Client: The target is bacterial 6,7-dimethyl-8-ribityllumazine synthase: MKEFKNSLNGSGLKVAIAVARFNEVVTDRLLEGAVRELETLGVDSDDIAVAHVPGAFELPGLCRRFVDSGDYDAVIALGAVIRGETGHYDVVVNNSTGGIASLAAEGKVPVILGILTTDTVDQAMNRAGLKAGNLGCNWARTAVEMVNLYKQIGK

The starting design is a 94-residue minibinder: MKEIRYGNLIIETEIVKDNKGNQVLLMRMYRVDEDDGSEELLASGAAKFKPDPSGKGKFKVASTSIPFEDNITDDEKEVVDQFFDKFIEEVLNQ

Folding the sequences together gives this model.
Amino acid sequence: MKEFKNSLNGSGLKVAIAVARFNEVVTDRLLEGAVRELETLGVDSDDIAVAHVPGAFELPGLCRRFVDSGDYDAVIALGAVIRGETGHYDVVVNNSTGGIASLAAEGKVPVILGILTTDTVDQAMNRAGLKAGNLGCNWARTAVEMVNLYKQIGK
Amino acid sequence: MKEIRYGNLIIETEIVKDNKGNQVLLMRMYRVDEDDGSEELLASGAAKFKPDPSGKGKFKVASTSIPFEDNITDDEKEVVDQFFDKFIEEVLNQ
């Protein structure tokens, strides 16, 4: 039985982050957690690219642009969609998550789905803490781990 | 990669160098299931060390991260912290 070893070594990786401004109190904290964790794992700050879009609906298009550029080893999409703050909750969630999932499944580079979907702002803030409870941190770790796994398996 | 066994826990560590001469300590801790021998991740630690600005070959801790998995116990958190601190000291005293 062959088992591929996972690695959190981020040295030498270039990572792009697409961040939605809608619910920026939450998404700014997710971004802070993701950037801090990437840097701790050895990703150079100069190799982290960040671009903001108005809302989660715009995330798949920007992520596609990052992937197609060929400049990045991984792409992280960060967003927060809170039930009751928009009459379009299901449309935004389905289109943003579906678009990112489709892009990720193409397997060119890891594309990390970092969109919080919660019932309340307080729930979202609890998931966007600055320490181990910040999901932005977890998604950064996932990005690095998946890049290192992809390097072991095919092209 | 260095592996340490501590009771039913496995601790793995690795030190890597980034492209600017910084060093990164990576640590993972697993619990071994007594019944089937499977390994369950409990925590992953990372610490980044930058060269001392004086250029005397010493390092300083630049950042640390040690997220725990949801299934970790309080006693296991203490073990993680003790090993993480020990490995950090080993890097600083090299």

Where do they meet?

Consultant: The binder's strands lie against the target's helical residues Glu37, Thr40, Leu41 and Arg141, and a target loop carrying Lys5, Leu8 and Asn9. The two leucines offer nonpolar surface amid polar and charged neighbours. All structures and changes in binding here are predictions, not measurements.

Client: Binder Ala46 grazes target Thr40 and Leu41. Does A46S improve binding over the starting design?

Consultant: No, predicted binding declines, and the mutant has no reliable placement on the target. A hydroxyl may be costly to bury beside that leucine.

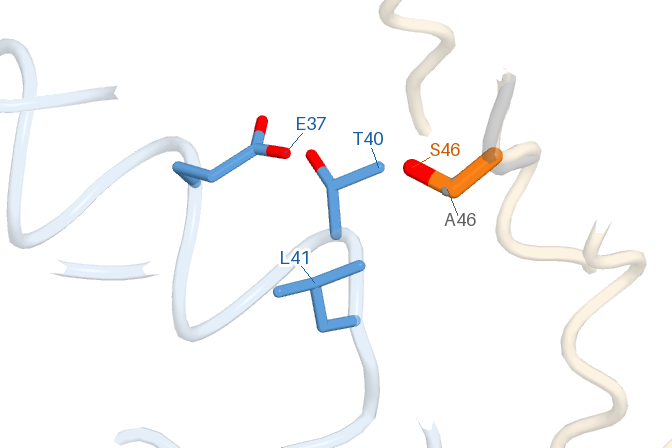
A46S overlaid on the earlier pose near target Glu37, Thr40 and Leu41, with the old side chain gray, the new orange and target residues blue. In every panel, a dashed line is a polar contact in that particular model; the discussion ignores those that don't recur across predictions.

Client: Binder Arg28 forms a salt bridge with target Glu145, while Ala47 brushes target Thr40 and Lys48 rests against it. Is binding impaired by R28D+A47D+K48E?

Consultant: Yes, it is predicted to be impaired, with no clear binding mode. Three new carboxylates may repel the site's acidic residues, though their effects can't be separated.

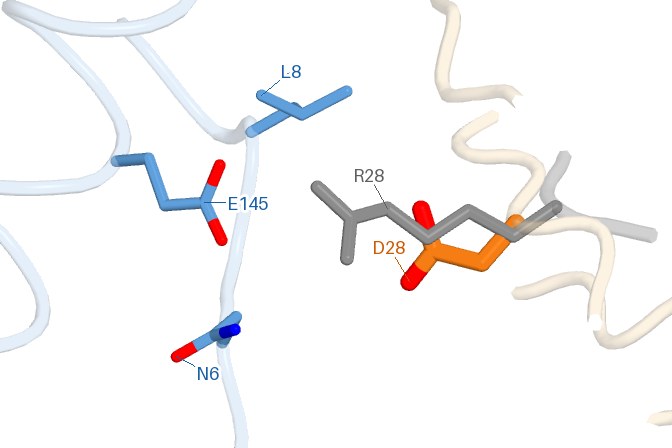
R28D overlaid on the earlier pose near target Asn6, Leu8 and Glu145.

Client: Binder Val16 touches target Asn9, and Leu26 touches target Leu8 and Asn9. What would you expect from V16L+L26Q?

Consultant: Expect weaker binding, likely. The docking is uncertain; either extra bulk at 16 or lost nonpolar contact at 26 could be responsible.

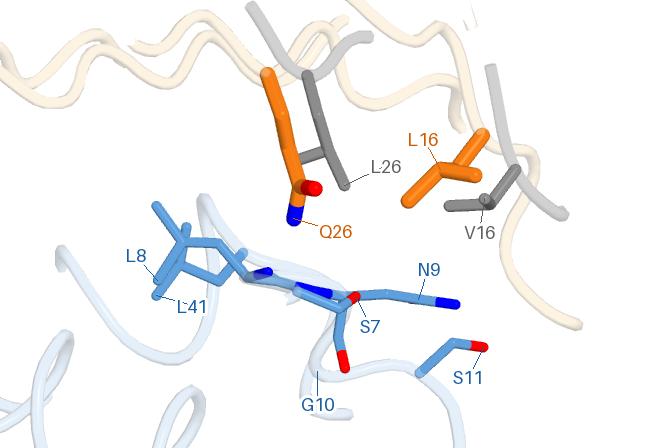
V16L+L26Q with the target's Ser7 to Ser11 stretch and Leu41.

Client: Binder Val24 sits against target Leu41. Is V24E an upgrade?

Consultant: No, a predicted downgrade, without a dependable pose. A charged carboxylate is probably a poor substitute for valine against a leucine.

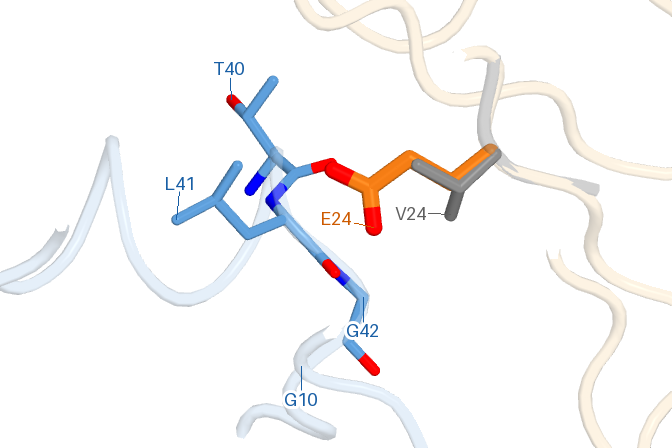
V24E overlaid on the earlier pose near target Thr40, Leu41 and Gly42.

Client: Binder Ser63 hydrogen-bonds to target Thr40. Does S63Y bind better than the running best?

Consultant: No, computed binding declines, and no convincing complex emerges. Tyrosine keeps a hydroxyl, but its ring probably holds it too far out for the same bond.

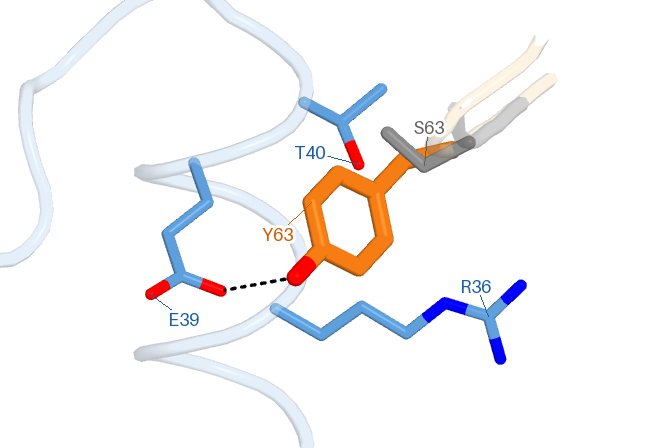
S63Y with target Arg36, Glu39 and Thr40.

Client: Binder Asp18 just reaches target Ser11, and Phe68 has no lasting target contact. Does D18E+F68I impair binding?

Consultant: Yes, the prediction is impaired binding with an unresolved pose. Those sparse contacts don't explain why.

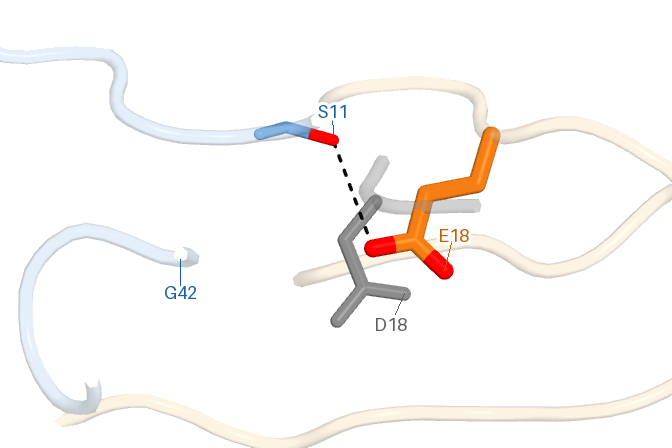
D18E with target Ser11 and Gly42.

Client: What would you expect from D18S+L26M, changing that same aspartate and the binder leucine against target Leu8 and Asn9?

Consultant: Expect weaker binding, with no trustworthy placement. Flexible methionine may fit less snugly, but the swap at 18 could matter too.

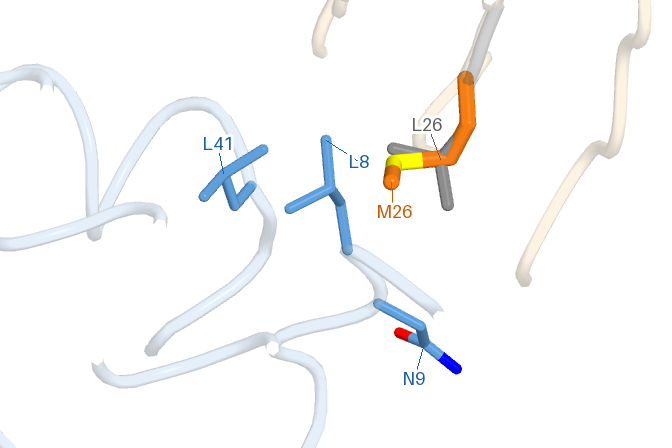
L26M overlaid on the earlier pose near target Leu8, Asn9 and Leu41.

Client: Is L26I+R28K an upgrade? It alters that leucine again, plus the binder arginine paired with target Glu145.

Consultant: No, a computed downgrade, and the pose is uncertain. Hydrophobicity and charge are conserved, so shape or reach probably matters at one or both positions.

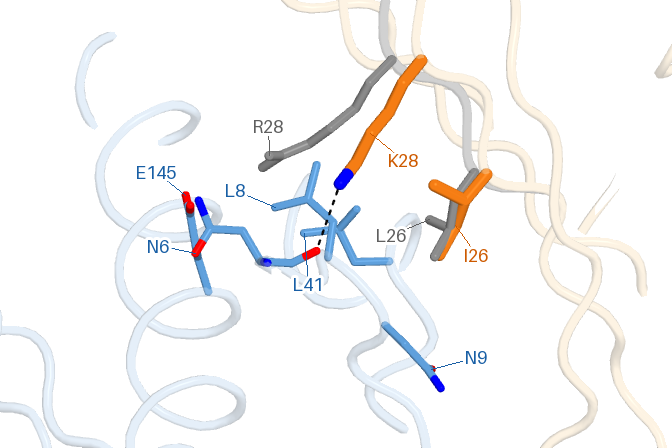
L26I+R28K with target Leu8, Asn9, Leu41 and Glu145.

Client: Binder Val16 meets target Asn9, Arg28 pairs with target Glu145, and Ser65 hydrogen-bonds to target Glu37. Does V16R+R28D+S65H improve binding?

Consultant: No, predicted binding declines, leaving the starting design as the running best. Without a credible pose, crowding, charge reversal and a lost hydrogen bond all remain possible causes.

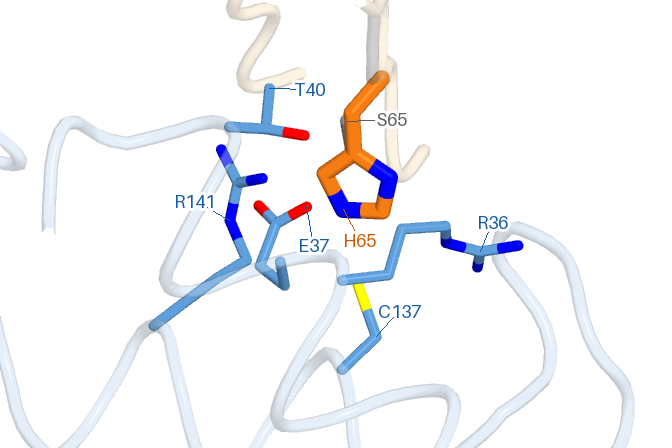
S65H overlaid on the earlier pose near target Glu37, Thr40 and Arg141.

Client: Is binding impaired by R28Y, which gives up the salt bridge to target Glu145?

Consultant: Not at all; predicted binding is greatly enhanced, and this mutant becomes the running best. Binder Tyr28 lies against target Ser7 and Leu8 and hydrogen-bonds to the Leu8 backbone. Binder Ser44 also gains a hydrogen bond to target Arg141. A ring tipped with a hydroxyl seems to suit this loop, covering nonpolar surface while satisfying a backbone polar group.

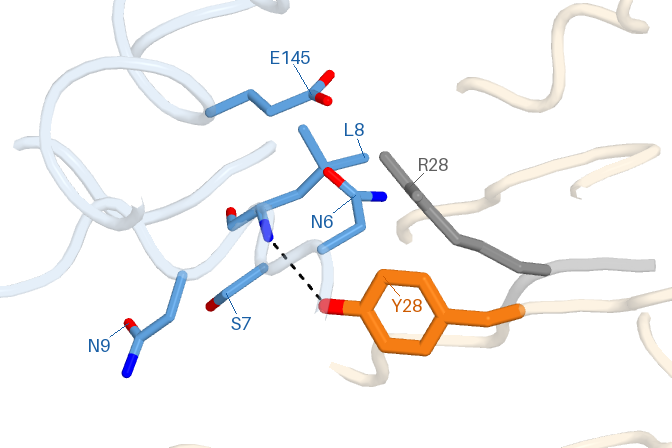
R28Y with target Ser7, Leu8, Asn9 and Glu145.

Client: Binder Lys48 now hydrogen-bonds to the backbone of target Glu39 and leans on target Thr40. What would you expect from K48E alone?

Consultant: Expect much weaker binding, with no well-defined pose. Glutamate cannot donate that hydrogen bond, and its charge probably repels target Glu39.

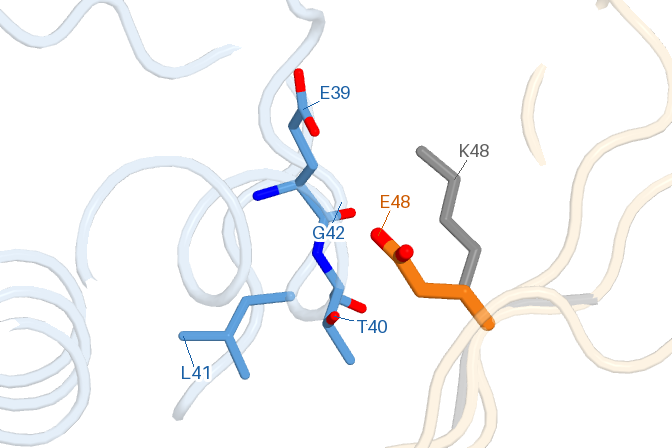
K48E overlaid on the earlier pose near target Glu39 and Thr40.

Client: Binder Asn19, in a loop, has no regular target partner, while Pro67 rests on target Arg141. Is N19K+P67Y an upgrade?

Consultant: Yes, a predicted upgrade, and both swaps carry forward. Binder Lys19 touches target Asp44 and forms a salt bridge with target Asp47, while Tyr67 keeps the contact with target Arg141. Binder Lys20 loses a salt bridge to target Asp46, and binder Ser44 its backbone hydrogen bond to Arg141. Added positive charge by the acidic loop, an aromatic face against arginine, or both may outweigh those losses.

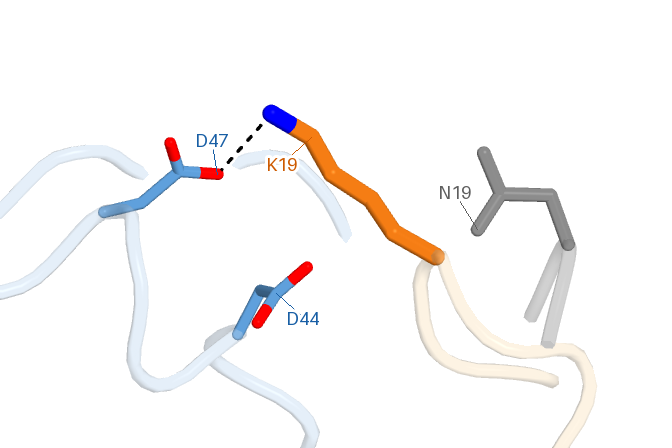
N19K with target Asp44 and Asp47.

Client: Binder Tyr28 holds target Ser7 and Leu8, and the binder's own Glu39 pairs with target Lys5. Does Y28I+E39Q improve on the running best?

Consultant: No, modelled binding declines sharply, and the binder sits differently. Its Ile28 touches target Leu8, Leu41 and Arg141, while its Gln39 has no stable partner. Losing both the tyrosine's hydrogen bond and the salt bridge may release the target loop.

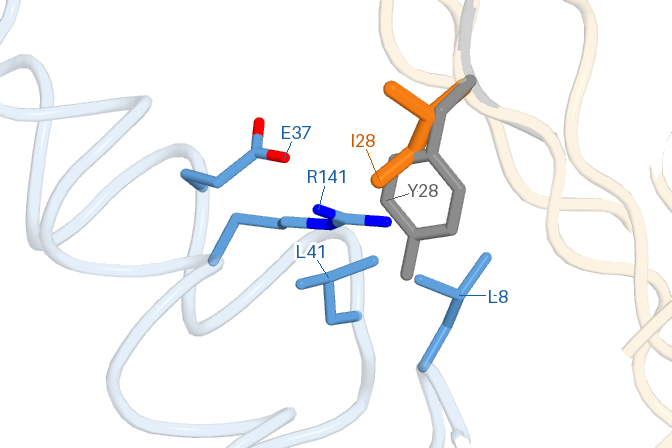
Y28I near target Leu8, Glu37, Leu41 and Arg141, with the old binder overlaid on the new pose.

Client: Binder Gly57, in a loop, and Val80, in the helix, make no consistent target contact. Is binding impaired by G57R+V80L?

Consultant: No, it's predicted to be roughly preserved. Neither new side chain engages the target, which probably explains the indifference. The running best stays.

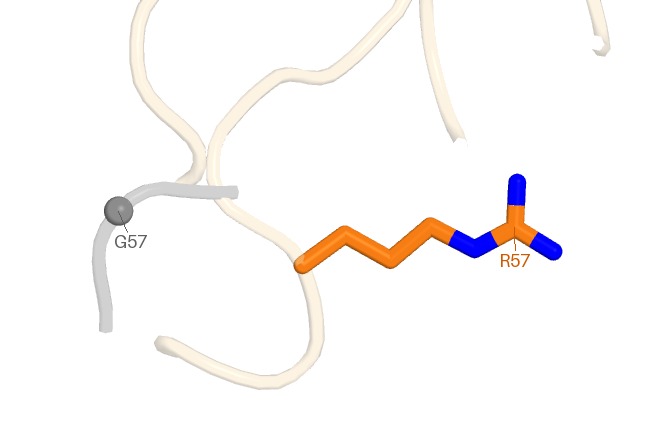
G57R, with the old binder overlaid on the new pose and no target residue close enough to draw.

Client: Binder Thr13, on a strand, also lacks a steady target partner. What would you expect from T13Y+G57R?

Consultant: Expect weaker binding, likely. Neither new residue engages the target, yet binder Lys17 loses its backbone hydrogen bond to target Ser11, and binder Asp18 its contact with target Gly42. Since G57R appears tolerated in the previous mutant, an indirect effect of Tyr13 is plausible but unproven.

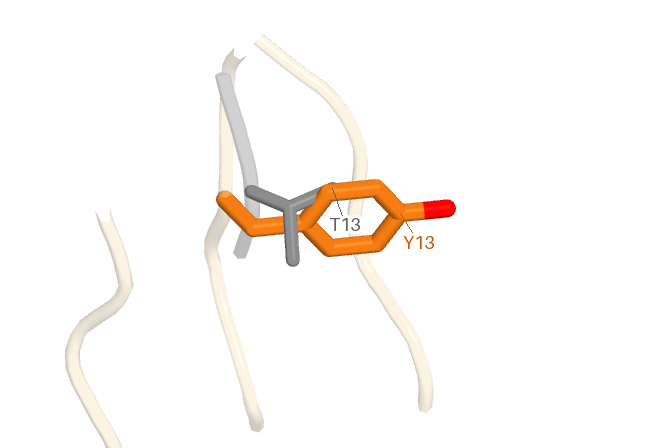
T13Y, with no target residue close enough to draw.

Client: Binder Leu26 touches target Leu8 and Asn9, Glu34 sits in a loop off the interface, and Lys48 contacts the target's Glu39 backbone and Thr40. Is L26H+E34P+K48L an upgrade?

Consultant: Yes, a computed upgrade, and all three swaps join the running best. Binder His26 lies against target Asn9 and Leu41, Pro34 stays off the interface, and Leu48 only skims target Glu39 and Thr40. Binder Lys20 regains its bridge to target Asp46, while binder Lys17, Asp18 and Lys19 lose contacts with target Ser11, Gly42 and Asp44, respectively. Histidine may suit its mixed polar and nonpolar surroundings, and proline may stiffen the loop, but no swap earns the credit alone.

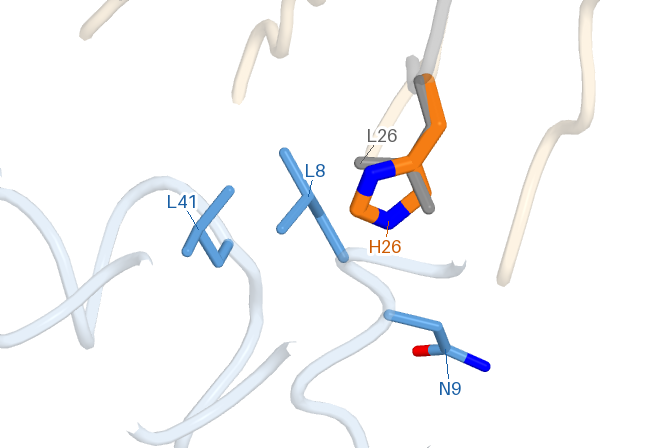
L26H with target Leu8, Asn9 and Leu41.

Client: Binder Ala46 lightly contacts target Thr40 and Leu41, as Leu48 does target Glu39 and Thr40. Does A46N+L48A improve binding?

Consultant: No, predicted binding declines. Binder Asn46 settles against target Leu41, Ala48 against target Thr40, and Tyr67 adds packing and a hydrogen bond with target Glu37. These gains don't explain the decline, though a polar group at 46 may be costly, as with serine.

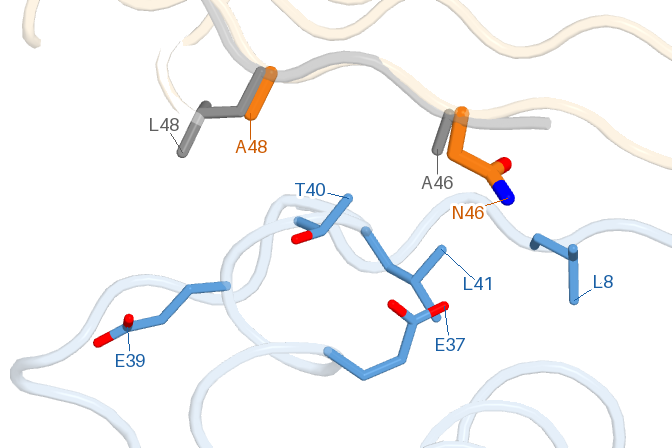
A46N+L48A with target Glu37, Glu39, Thr40 and Leu41.

Client: Binder Ser65 hydrogen-bonds to target Glu37. Is binding impaired by S65A?

Consultant: Yes, severely, in the prediction. Binder Ala65 scarcely reaches target Glu37 and Thr40. Binder Tyr67 picks up target Leu8 and a hydrogen bond to Glu37, but binder Val16 and Tyr28 lose their packing against target Asn9 and Leu8, respectively. The serine hydroxyl probably helps align the whole sheet.

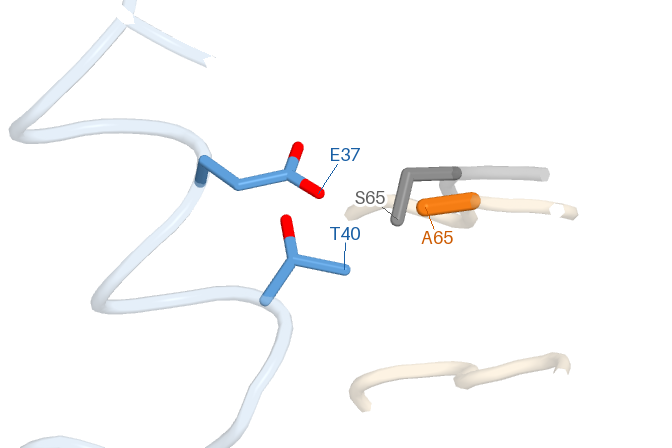
S65A with target Glu37 and Thr40.

Client: Which design is best overall?

Consultant: The one carrying N19K+L26H+R28Y+E34P+K48L+P67Y, predicted to bind far better than the start, with a confidently modelled interface: MKEIRYGNLIIETEIVKDKKGNQVLHMYMYRVDPDDGSEELLASGAALFKPDPSGKGKFKVASTSIYFEDNITDDEKEVVDQFFDKFIEEVLNQ

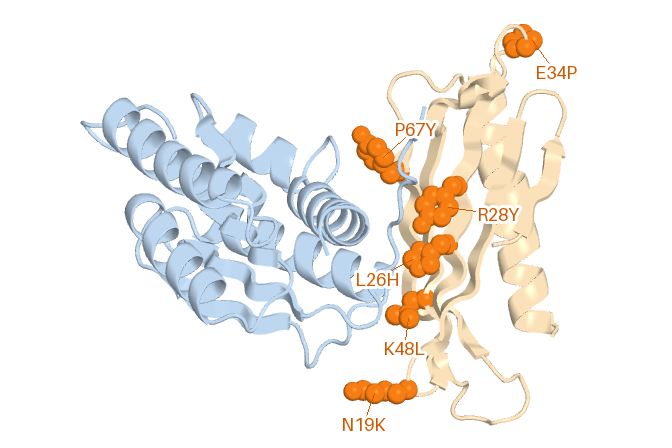
The final complex, with the target pale blue, the binder pale orange and side chains that differ from the start as orange spheres.

Client: What does this target want from a binder?

Consultant: The predictions most clearly favor tyrosine at binder position 28, packing against target Leu8 and bonding to its backbone, and serine at 65, bonding to target Glu37. They also favor a small hydroxyl at 63 for target Thr40, and nonpolar Val24 and Ala46 by target Leu41.

Support for binder His26, Tyr67 against target Arg141, and Lys19 by the acidic loop comes only from combined swaps, as does that for Pro34 and Leu48. The best model also keeps binder Glu12, Val16 and Lys20 against target Lys5, Asn9 and the Asp44 and Asp46 pair, respectively.

The predictions argue against negative charge at binder positions 24 and 48, polar groups at 46, a bulky ring at 63, and removing the hydroxyl at 65.